# Reading a minibinder's interface with a pyridoxamine 5'-phosphate oxidase family protein

The surface this binder covers is a largely nonpolar patch of beta strands, bordered by loops rich in proline. It belongs to a pyridoxamine 5'-phosphate oxidase family protein from a Gammaproteobacteria bacterium. All structures and outcomes here come from computation, not from laboratory measurement.

Target sequence: MDTTIAGAIAERGTLAYLISVGDDGPHTGNVQVELRGPRLYCALGTSASRNVGVQPAVSLLWPPEDPRGYALIVNGTVETGTVPDQAGDAGLVPIRLTKAVWHRPGLPTDPSSPCTSDCVRVEIGASA

Starting binder, 64 residues: MKMKIEDREDLGRYAYQQAKENGLSDEDAKLLKDAMEDGYESESPEDYHMIVGIEVAMMKAMNQ

Co-folded model of the target and the binder:
């Protein structure tokens, strides 16, 4: 399990779930992502676009490959209107990444605590 | 703004509701409710709406 963002995405691939939250609660959609430095680029559907207009925080999820495995969860902030597009980038928005973890539910990180998750931090600023 | 999660019981109820609205079984919705309640921290600043969204998406993906 790689602890750099480039390596983690290389292990799991470029198809992820994008979670956004608006006035109607969370929305989930599939997205193809491209890592460029500390940012992921993807297209937003109608619901995600509306939700990021309410507040720009999003999460990306790669589910576990098996029931006992780790998910990759990447948090970020959509920067719509702040990154000039190139002709080939029309319709893609940048997501500035803020945190990334490998996450496994149901396993305490401290045996003396009632915590039910296991998280391994992933470095965002590292280049592969 | 009307989705207030002010304590452990609110989080559990929200998680159950979101799971059911997204087509998860009663059993899976209860598993999510119990897991979210168990992990609730009263001093957490926010993002339980996002966390629930992530967990629902994960459970749906694993049910395929």
């Amino acid at each position: 399990m790689d602890t750099t963002i480039a390596g983690a995405i290389a292990e799991r691939g470029t198809l992820a779930y994008l979670i956004s939250v608006g006035d109607d609660g969370p929305h989930t959609g599939n997205v193809q992502v491209e890592l460029r430095g500390p940012r992921l680029y993807c297209a937003l559907g109608t619901s995600a676009s509306r939700n990021v207009g309410v507040q720009p925080a999003v999460s990306l999820l790669w589910p576990p490959e098996d029931p006992r495995g780790y998910a990759l969860i990447v948090n970020g902030t959509v920067e719509t209107g702040t990154v000039p597009d190139q002709a080939g980038d029309a319709g893609l928005v940048p997501i500035r990444l803020t945190k990334a973890v490998w996450h496994r539910p149901g396993l305490p990180t401290d045996p003396s605590s009632p915590c039910t998750s296991d998280c391994v931090r992933v470095e965002i600023g590292a280049s592969a | 703004m009307k989705m207030k999660i002010e304590d452990r019981e609110d989080l559990g109820r929200y998680a159950y509701q979101q799971a059911k609205e997204n087509g998860l079984s009663d059993e899976d919705a209860k598993l999510l409710k119990d897991a979210m309640e168990d992990g609730y921290e009263s001093e957490s600043p926010e993002d339980y709406h996002m966390i629930v969204g992530i967990e629902v998406a994960m459970m749906k993906a694993m049910n395929q």

In the starting model, the binder's third helix lies across the strands, presenting His49, Met50, Ile54, Ala57, Met58, Ala61 and Met62. Gln18, on its first helix, rests on target Pro26. Each variant makes one or more swaps in the incumbent, the best design so far, and is compared with it. Target residues are marked as such, and all others are the binder's.

## 1. Isoleucine to valine

What happens when the third helix takes I54V?

The calculation favors it, and it becomes the incumbent. Ile54 lay against target Ile19, Ser59 and Ile73. Valine, one carbon shorter, keeps both isoleucines and gives up the serine, while Lys2 gains a contact with target Gly25. The smaller branched side chain may let the helix settle more comfortably while preserving the hydrophobic pairing.

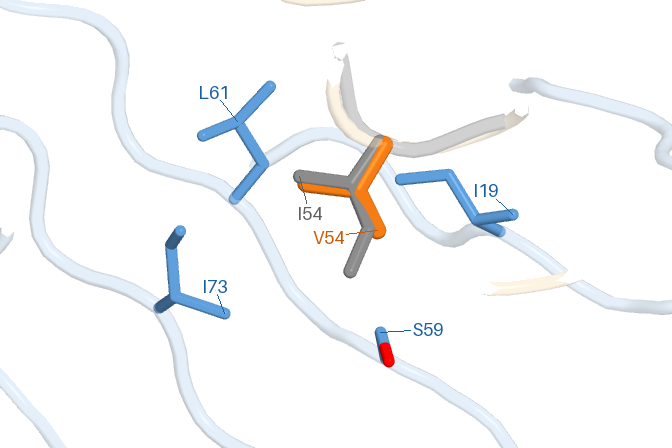
I54V beside target Ile19, Ser59, Leu61 and Ile73, with the old side chain in gray, the new one in orange and target residues in blue. Dashes in these pictures mark polar contacts in a single prediction; the text counts only contacts that most of the models share.

## 2. Positions 1 and 38

How does the design fare with M1H at the N-terminus and D38R in the second helix?

The pair is favored and carried forward. His1 only grazes target Asp23 and Asp24, as methionine did, and position 38 has no lasting target contact before or after. The contacts do not explain the gain, and neither swap can be credited alone.

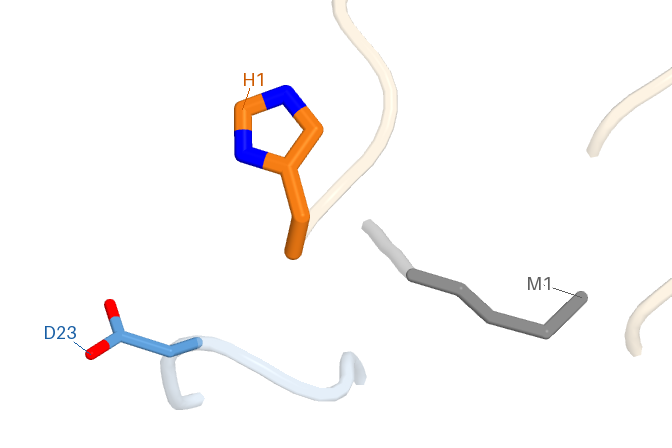
M1H near target Asp23.

## 3. The first helix

What follows from making Y14M and Q18L together?

This variant is strongly disfavored. Tyr14 had brushed target Gly25 and Pro26, and Gln18 had rested on that proline. With two aliphatic replacements, the model finds no reliable placement for the binder. Nonpolar character alone is evidently not enough at this loop.

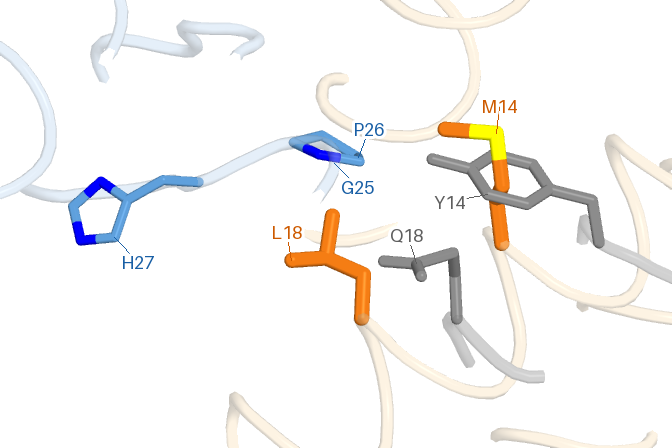
Y14M and Q18L near target Gly25, Pro26 and His27.

## 4. A polar pair

And if the same positions take Y14N and Q18K?

The calculation strongly disfavors this pair too, and again yields no dependable binding mode. Both variants remove the aromatic ring and the glutamine beside target Pro26. Either loss could be responsible, since the two are not separated.

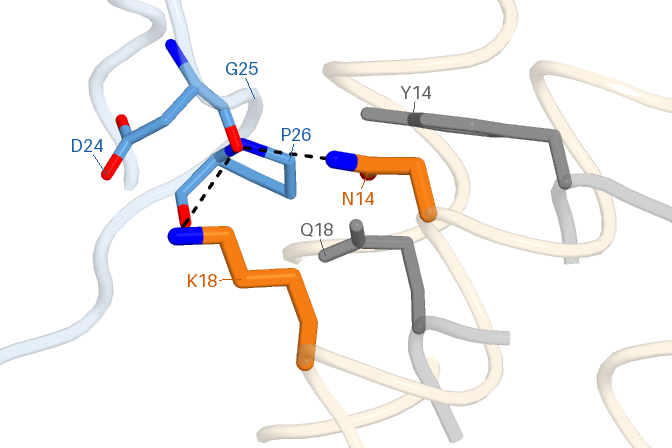
Y14N and Q18K near target Asp24, Gly25 and Pro26.

## 5. Positions 57 and 64

What is the effect of A57L in the third helix with Q64E at the C-terminus?

The result is strongly disfavored. Ala57 had set its methyl group against target Ile19 and Thr28, whereas Gln64 only skimmed target Tyr17. No credible complex emerges. Crowding by leucine is a plausible cause, though the new terminal charge may contribute.

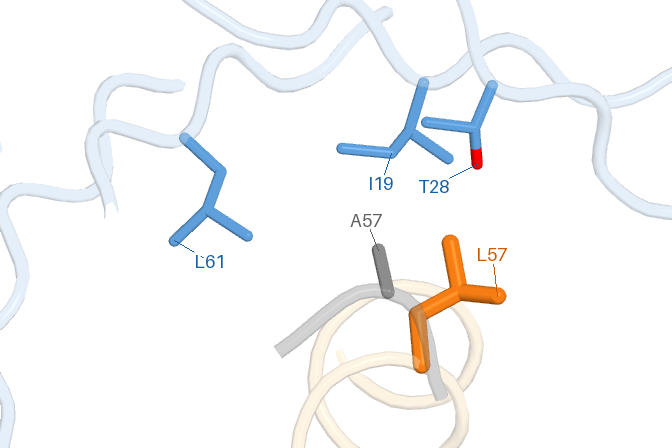
A57L near target Ile19, Thr28 and Leu61.

## 6. Two phenylalanines and a valine

How do Q18F, H49V and A57F perform together?

They are heavily disfavored by the calculation. The swaps alter the residues that met target Pro26, Val21 and the Ile19–Thr28 pair, respectively, and the binder's position becomes uncertain. A ring in place of the methyl at 57 could hold the helix off the strands, but the other swaps are also suspects.

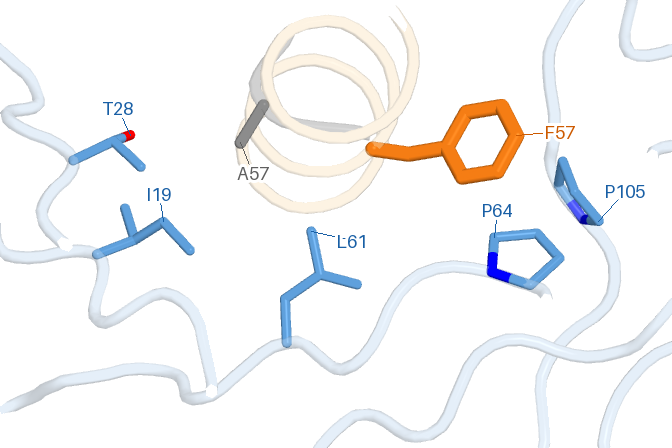
A57F, with the variant laid onto the earlier design's pose, near target Ile19, Thr28, Leu61, Pro64 and Pro105.

## 7. The middle of the third helix

What comes of G53M, V54M and M58L?

The calculation disfavors the trio by a wide margin. Gly53 had lain just within reach of target Ile19, Pro26 and Thr28, and Val54 had covered target Ile19 and Ile73. Met58 had spanned target Leu61, Pro64, Ala71, His103 and Pro105. No trustworthy arrangement remains. All the replacements are hydrophobic, so the likely trouble is shape: added bulk at two positions and shorter reach at the third.

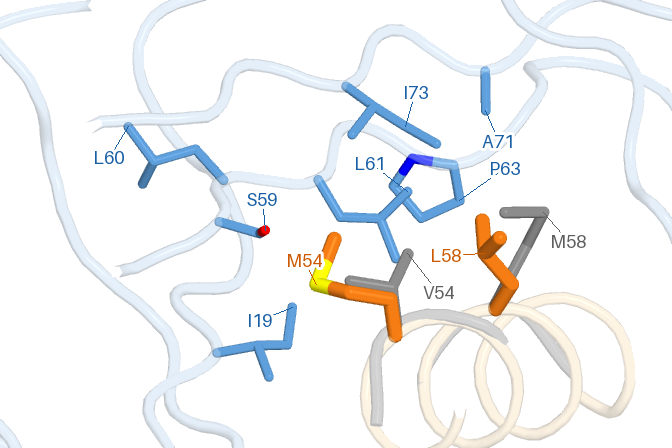
V54M and M58L, with the variant laid onto the earlier design's pose, near target Ile19, Ser59, Leu61, Ala71 and Ile73.

## 8. Positions 7, 14 and 39

Where does the design stand after D7N, Y14F and G39N?

This variant is favored and takes over as the incumbent. Phe14 sits against target Pro26, which tyrosine only brushed, and aromatic faces generally suit proline rings. Asn39, in the second helix, makes slight new contact with target Pro114 and Cys115, while loop position 7 still has no steady partner. Phenylalanine offers the clearest explanation, but its contribution is not isolated.

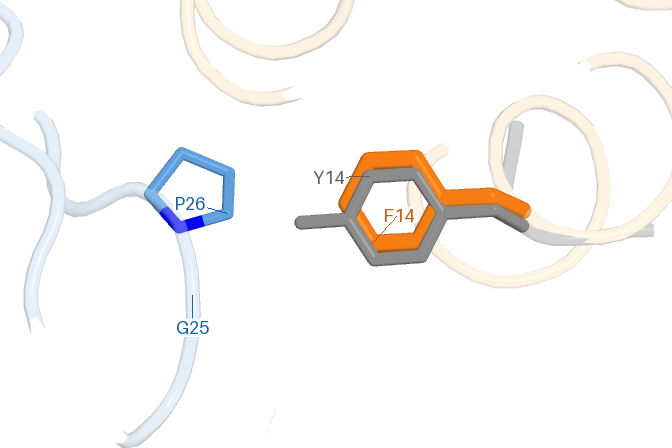
Y14F beside target Gly25 and Pro26.

## 9. Both ends of the chain

What happens with K2R in the N-terminal loop and A61L and M62W in the third helix?

The combination is strongly disfavored. Lys2 had lain along target Val21, Asp23 and Gly25. Arginine keeps only the valine contact and a backbone hydrogen bond to target Asp23. Leu61 meets target Tyr17 and Pro63 as alanine did. Trp62 retains target Pro67 but trades target Pro64 for Asp66, and Met58 loses that proline too. The larger residues may displace the helix end from this loop.

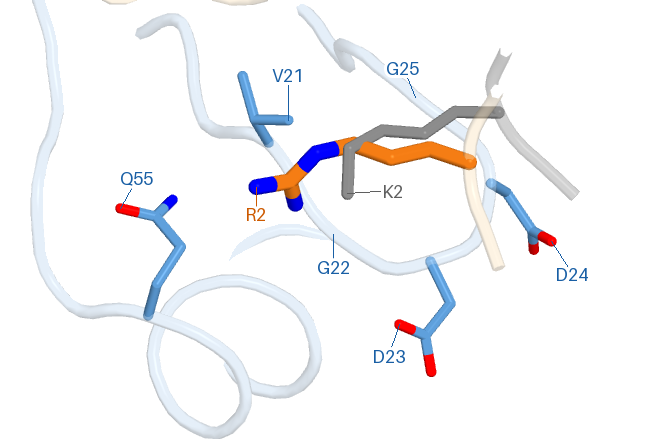
K2R near target Val21, Asp23, Gly25 and Gln55.

## 10. Three hydroxyl groups

How does the calculation treat K2S, F14Y and H49S?

It disfavors them. Ser2 loses the lysine's steady contacts, including the backbone hydrogen bond. Tyr14 returns to grazing target Gly25 and Pro26. Ser49, replacing a histidine that leaned on target Val21, only skims that valine and target Pro26. Packing thins at all three sites, so the cost may be shared.

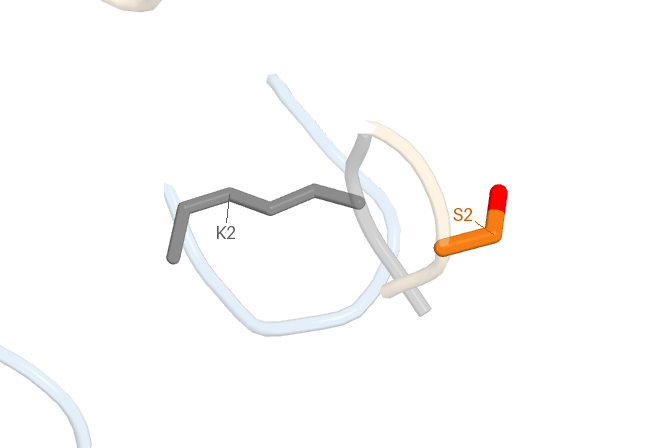
K2S, with the old binder laid onto the new pose and no target residue close enough to draw.

## 11. Positions 49 and 55

What do H49Y and E55A do in the third helix?

The variant is neither favored nor disfavored, so the incumbent stays. The binder adopts a different pose, in which Tyr49 has lost target Val21 and has no steady partner. Ala55 rests on target Pro26, whereas glutamate had grazed target His103. Because the binder moves, the tie says little about either swap in the original arrangement.

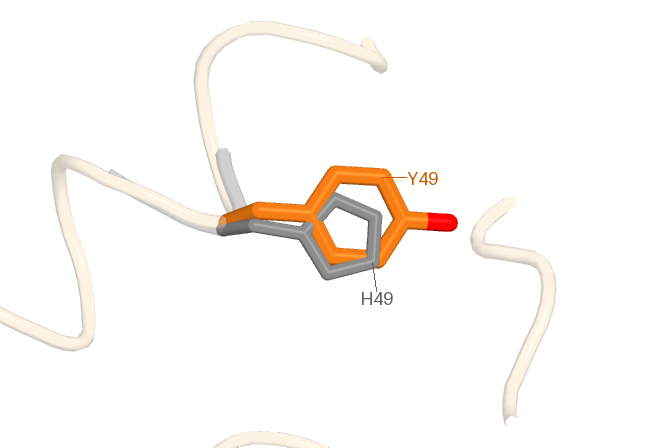
H49Y, with the old binder laid onto the new pose and no target residue close enough to draw.

## 12. Alanine to glycine

What does A57G do on its own?

The calculation disfavors it sharply. Alanine's snug contact with target Ile19 and Thr28 gives way to faint contact with target Thr28 and Leu61. The methyl appears to fill a small space that matters, and glycine may also loosen the helix.

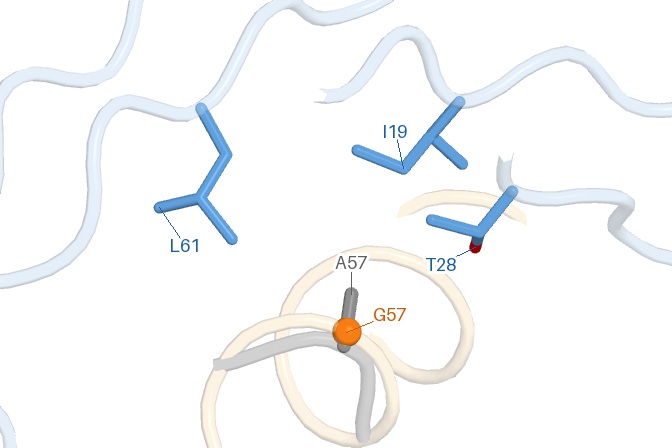
A57G near target Ile19, Thr28 and Leu61.

## 13. Positions 39, 50 and 54

What results from N39S, M50W and V54A?

This set is strongly disfavored, and no convincing complex forms. Met50 had nestled among target Ile19, Ser20, Val21, Ala57, Val58 and Ser59, a fit that rigid tryptophan may be unable to copy. Alanine at 54 offers less to target Ile19 and Ile73. Asn39 had only a marginal contact, making the other two swaps likelier causes.

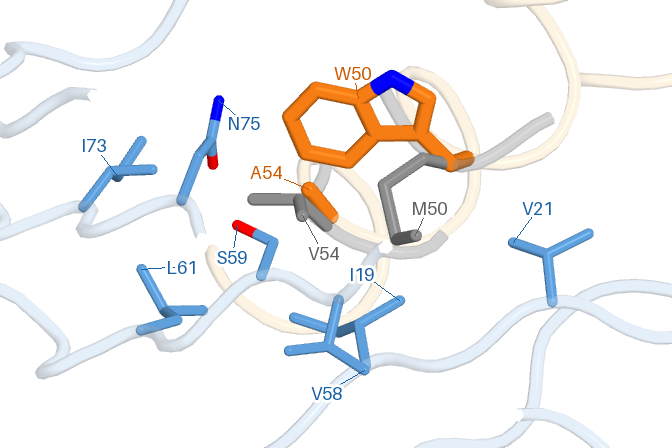
M50W and V54A near target Ile19, Val21, Val58, Ser59, Leu61 and Ile73.

## 14. Position 61

How does A61G fare, one helical turn beyond position 57?

It is disfavored, though less severely than A57G. Alanine sat against target Tyr17 and Pro63, which glycine scarcely reaches. This methyl also seems to supply useful packing, and perhaps helix stability.

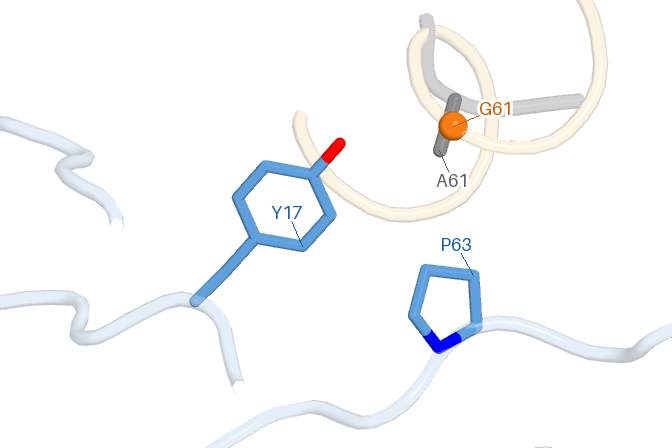
A61G beside target Tyr17 and Pro63.

## 15. Positions 2 and 53

What is the outcome of K2E with G53A?

The calculation strongly disfavors the pair. Glu2 keeps the backbone hydrogen bond to target Asp23 but loses lysine's packing, and it brings negative charge to an acidic loop. Ala53 gains contact with target Pro26, yet binder Ala57 loses target Ile19 and Thr28, and Met50 loses target Ala57. The added methyl may prop the helix away from the strands, although charge repulsion could also matter.

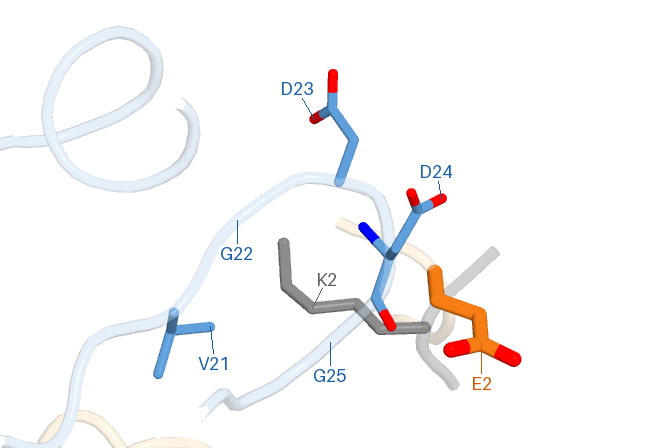
K2E near target Val21, Gly22, Asp23, Asp24 and Gly25.

## 16. Glycine to asparagine

What happens with G53N alone?

It is heavily disfavored, leaving the binder without a well-defined position. Glycine made only light contact with target Ile19, Pro26 and Thr28, but its value probably lies in allowing a close approach. That reading also fits the variants carrying methionine or alanine here.

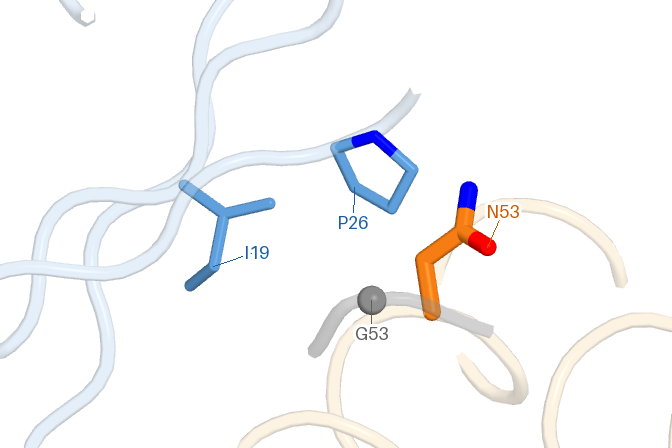
G53N near target Ile19 and Pro26.

## 17. Alanine to tyrosine

How does the single swap A57Y compare with the incumbent?

It is strongly disfavored by the calculation, which finds no reliable binding mode. The space by target Ile19 and Thr28 is probably too shallow for a ring. Together with the leucine, phenylalanine and glycine variants, this suggests a site sized for a methyl group.

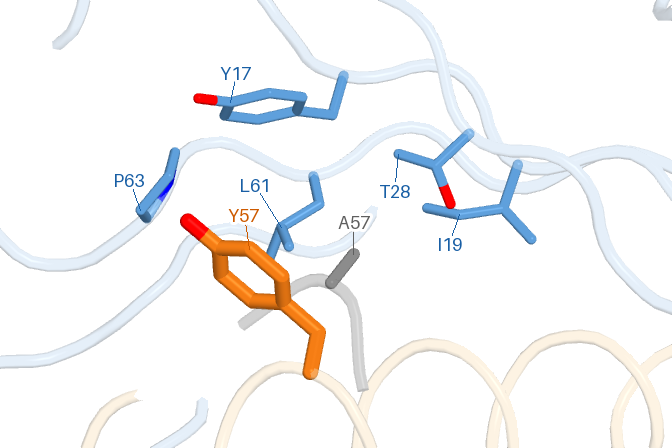
A57Y near target Tyr17, Ile19, Thr28, Leu61 and Pro63.

## What this target asks of a binder

The best design is variant 8, carrying M1H, D7N, Y14F, D38R, G39N and I54V. The calculation strongly favors it over the start and predicts its interface with confidence.

Final sequence: HKMKIENREDLGRFAYQQAKENGLSDEDAKLLKDAMERNYESESPEDYHMIVGVEVAMMKAMNQ

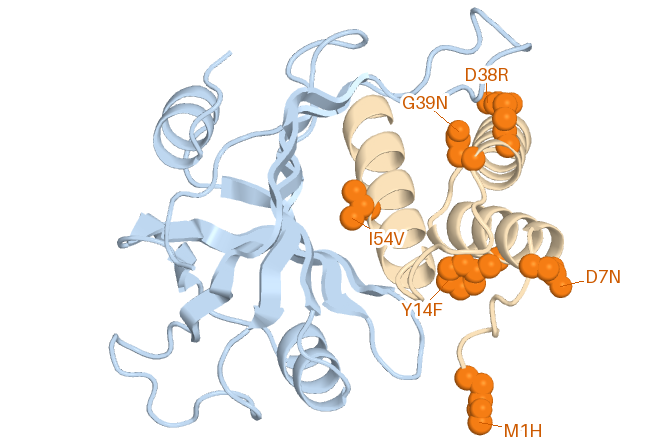
The final complex, with the target in pale blue, the binder in pale orange and side chains that differ from the start as orange spheres.

The predictions favor a third helix lying close against the strands, with glycine at 53, alanine at 57 and 61, and valine at 54 against target Ile19 and Ile73. Flexible methionines at 50, 58 and 62 cover the surrounding strands and proline loop, though their replacements appear only alongside other swaps.

At the edge, the favored design has Phe14 and Gln18 on target Pro26, His49 on target Val21, and Lys2 along the loop around target Asp23. The evidence for these also comes from combined swaps.

The predictions argue most directly against adding a side chain at 53, putting bulk at 57, or removing the methyl at 57 or 61. More tentatively, they discourage tryptophan at 50 or 62 and a short or acidic residue at 2. On this surface, matching the available space appears to count for more than adding hydrophobic bulk.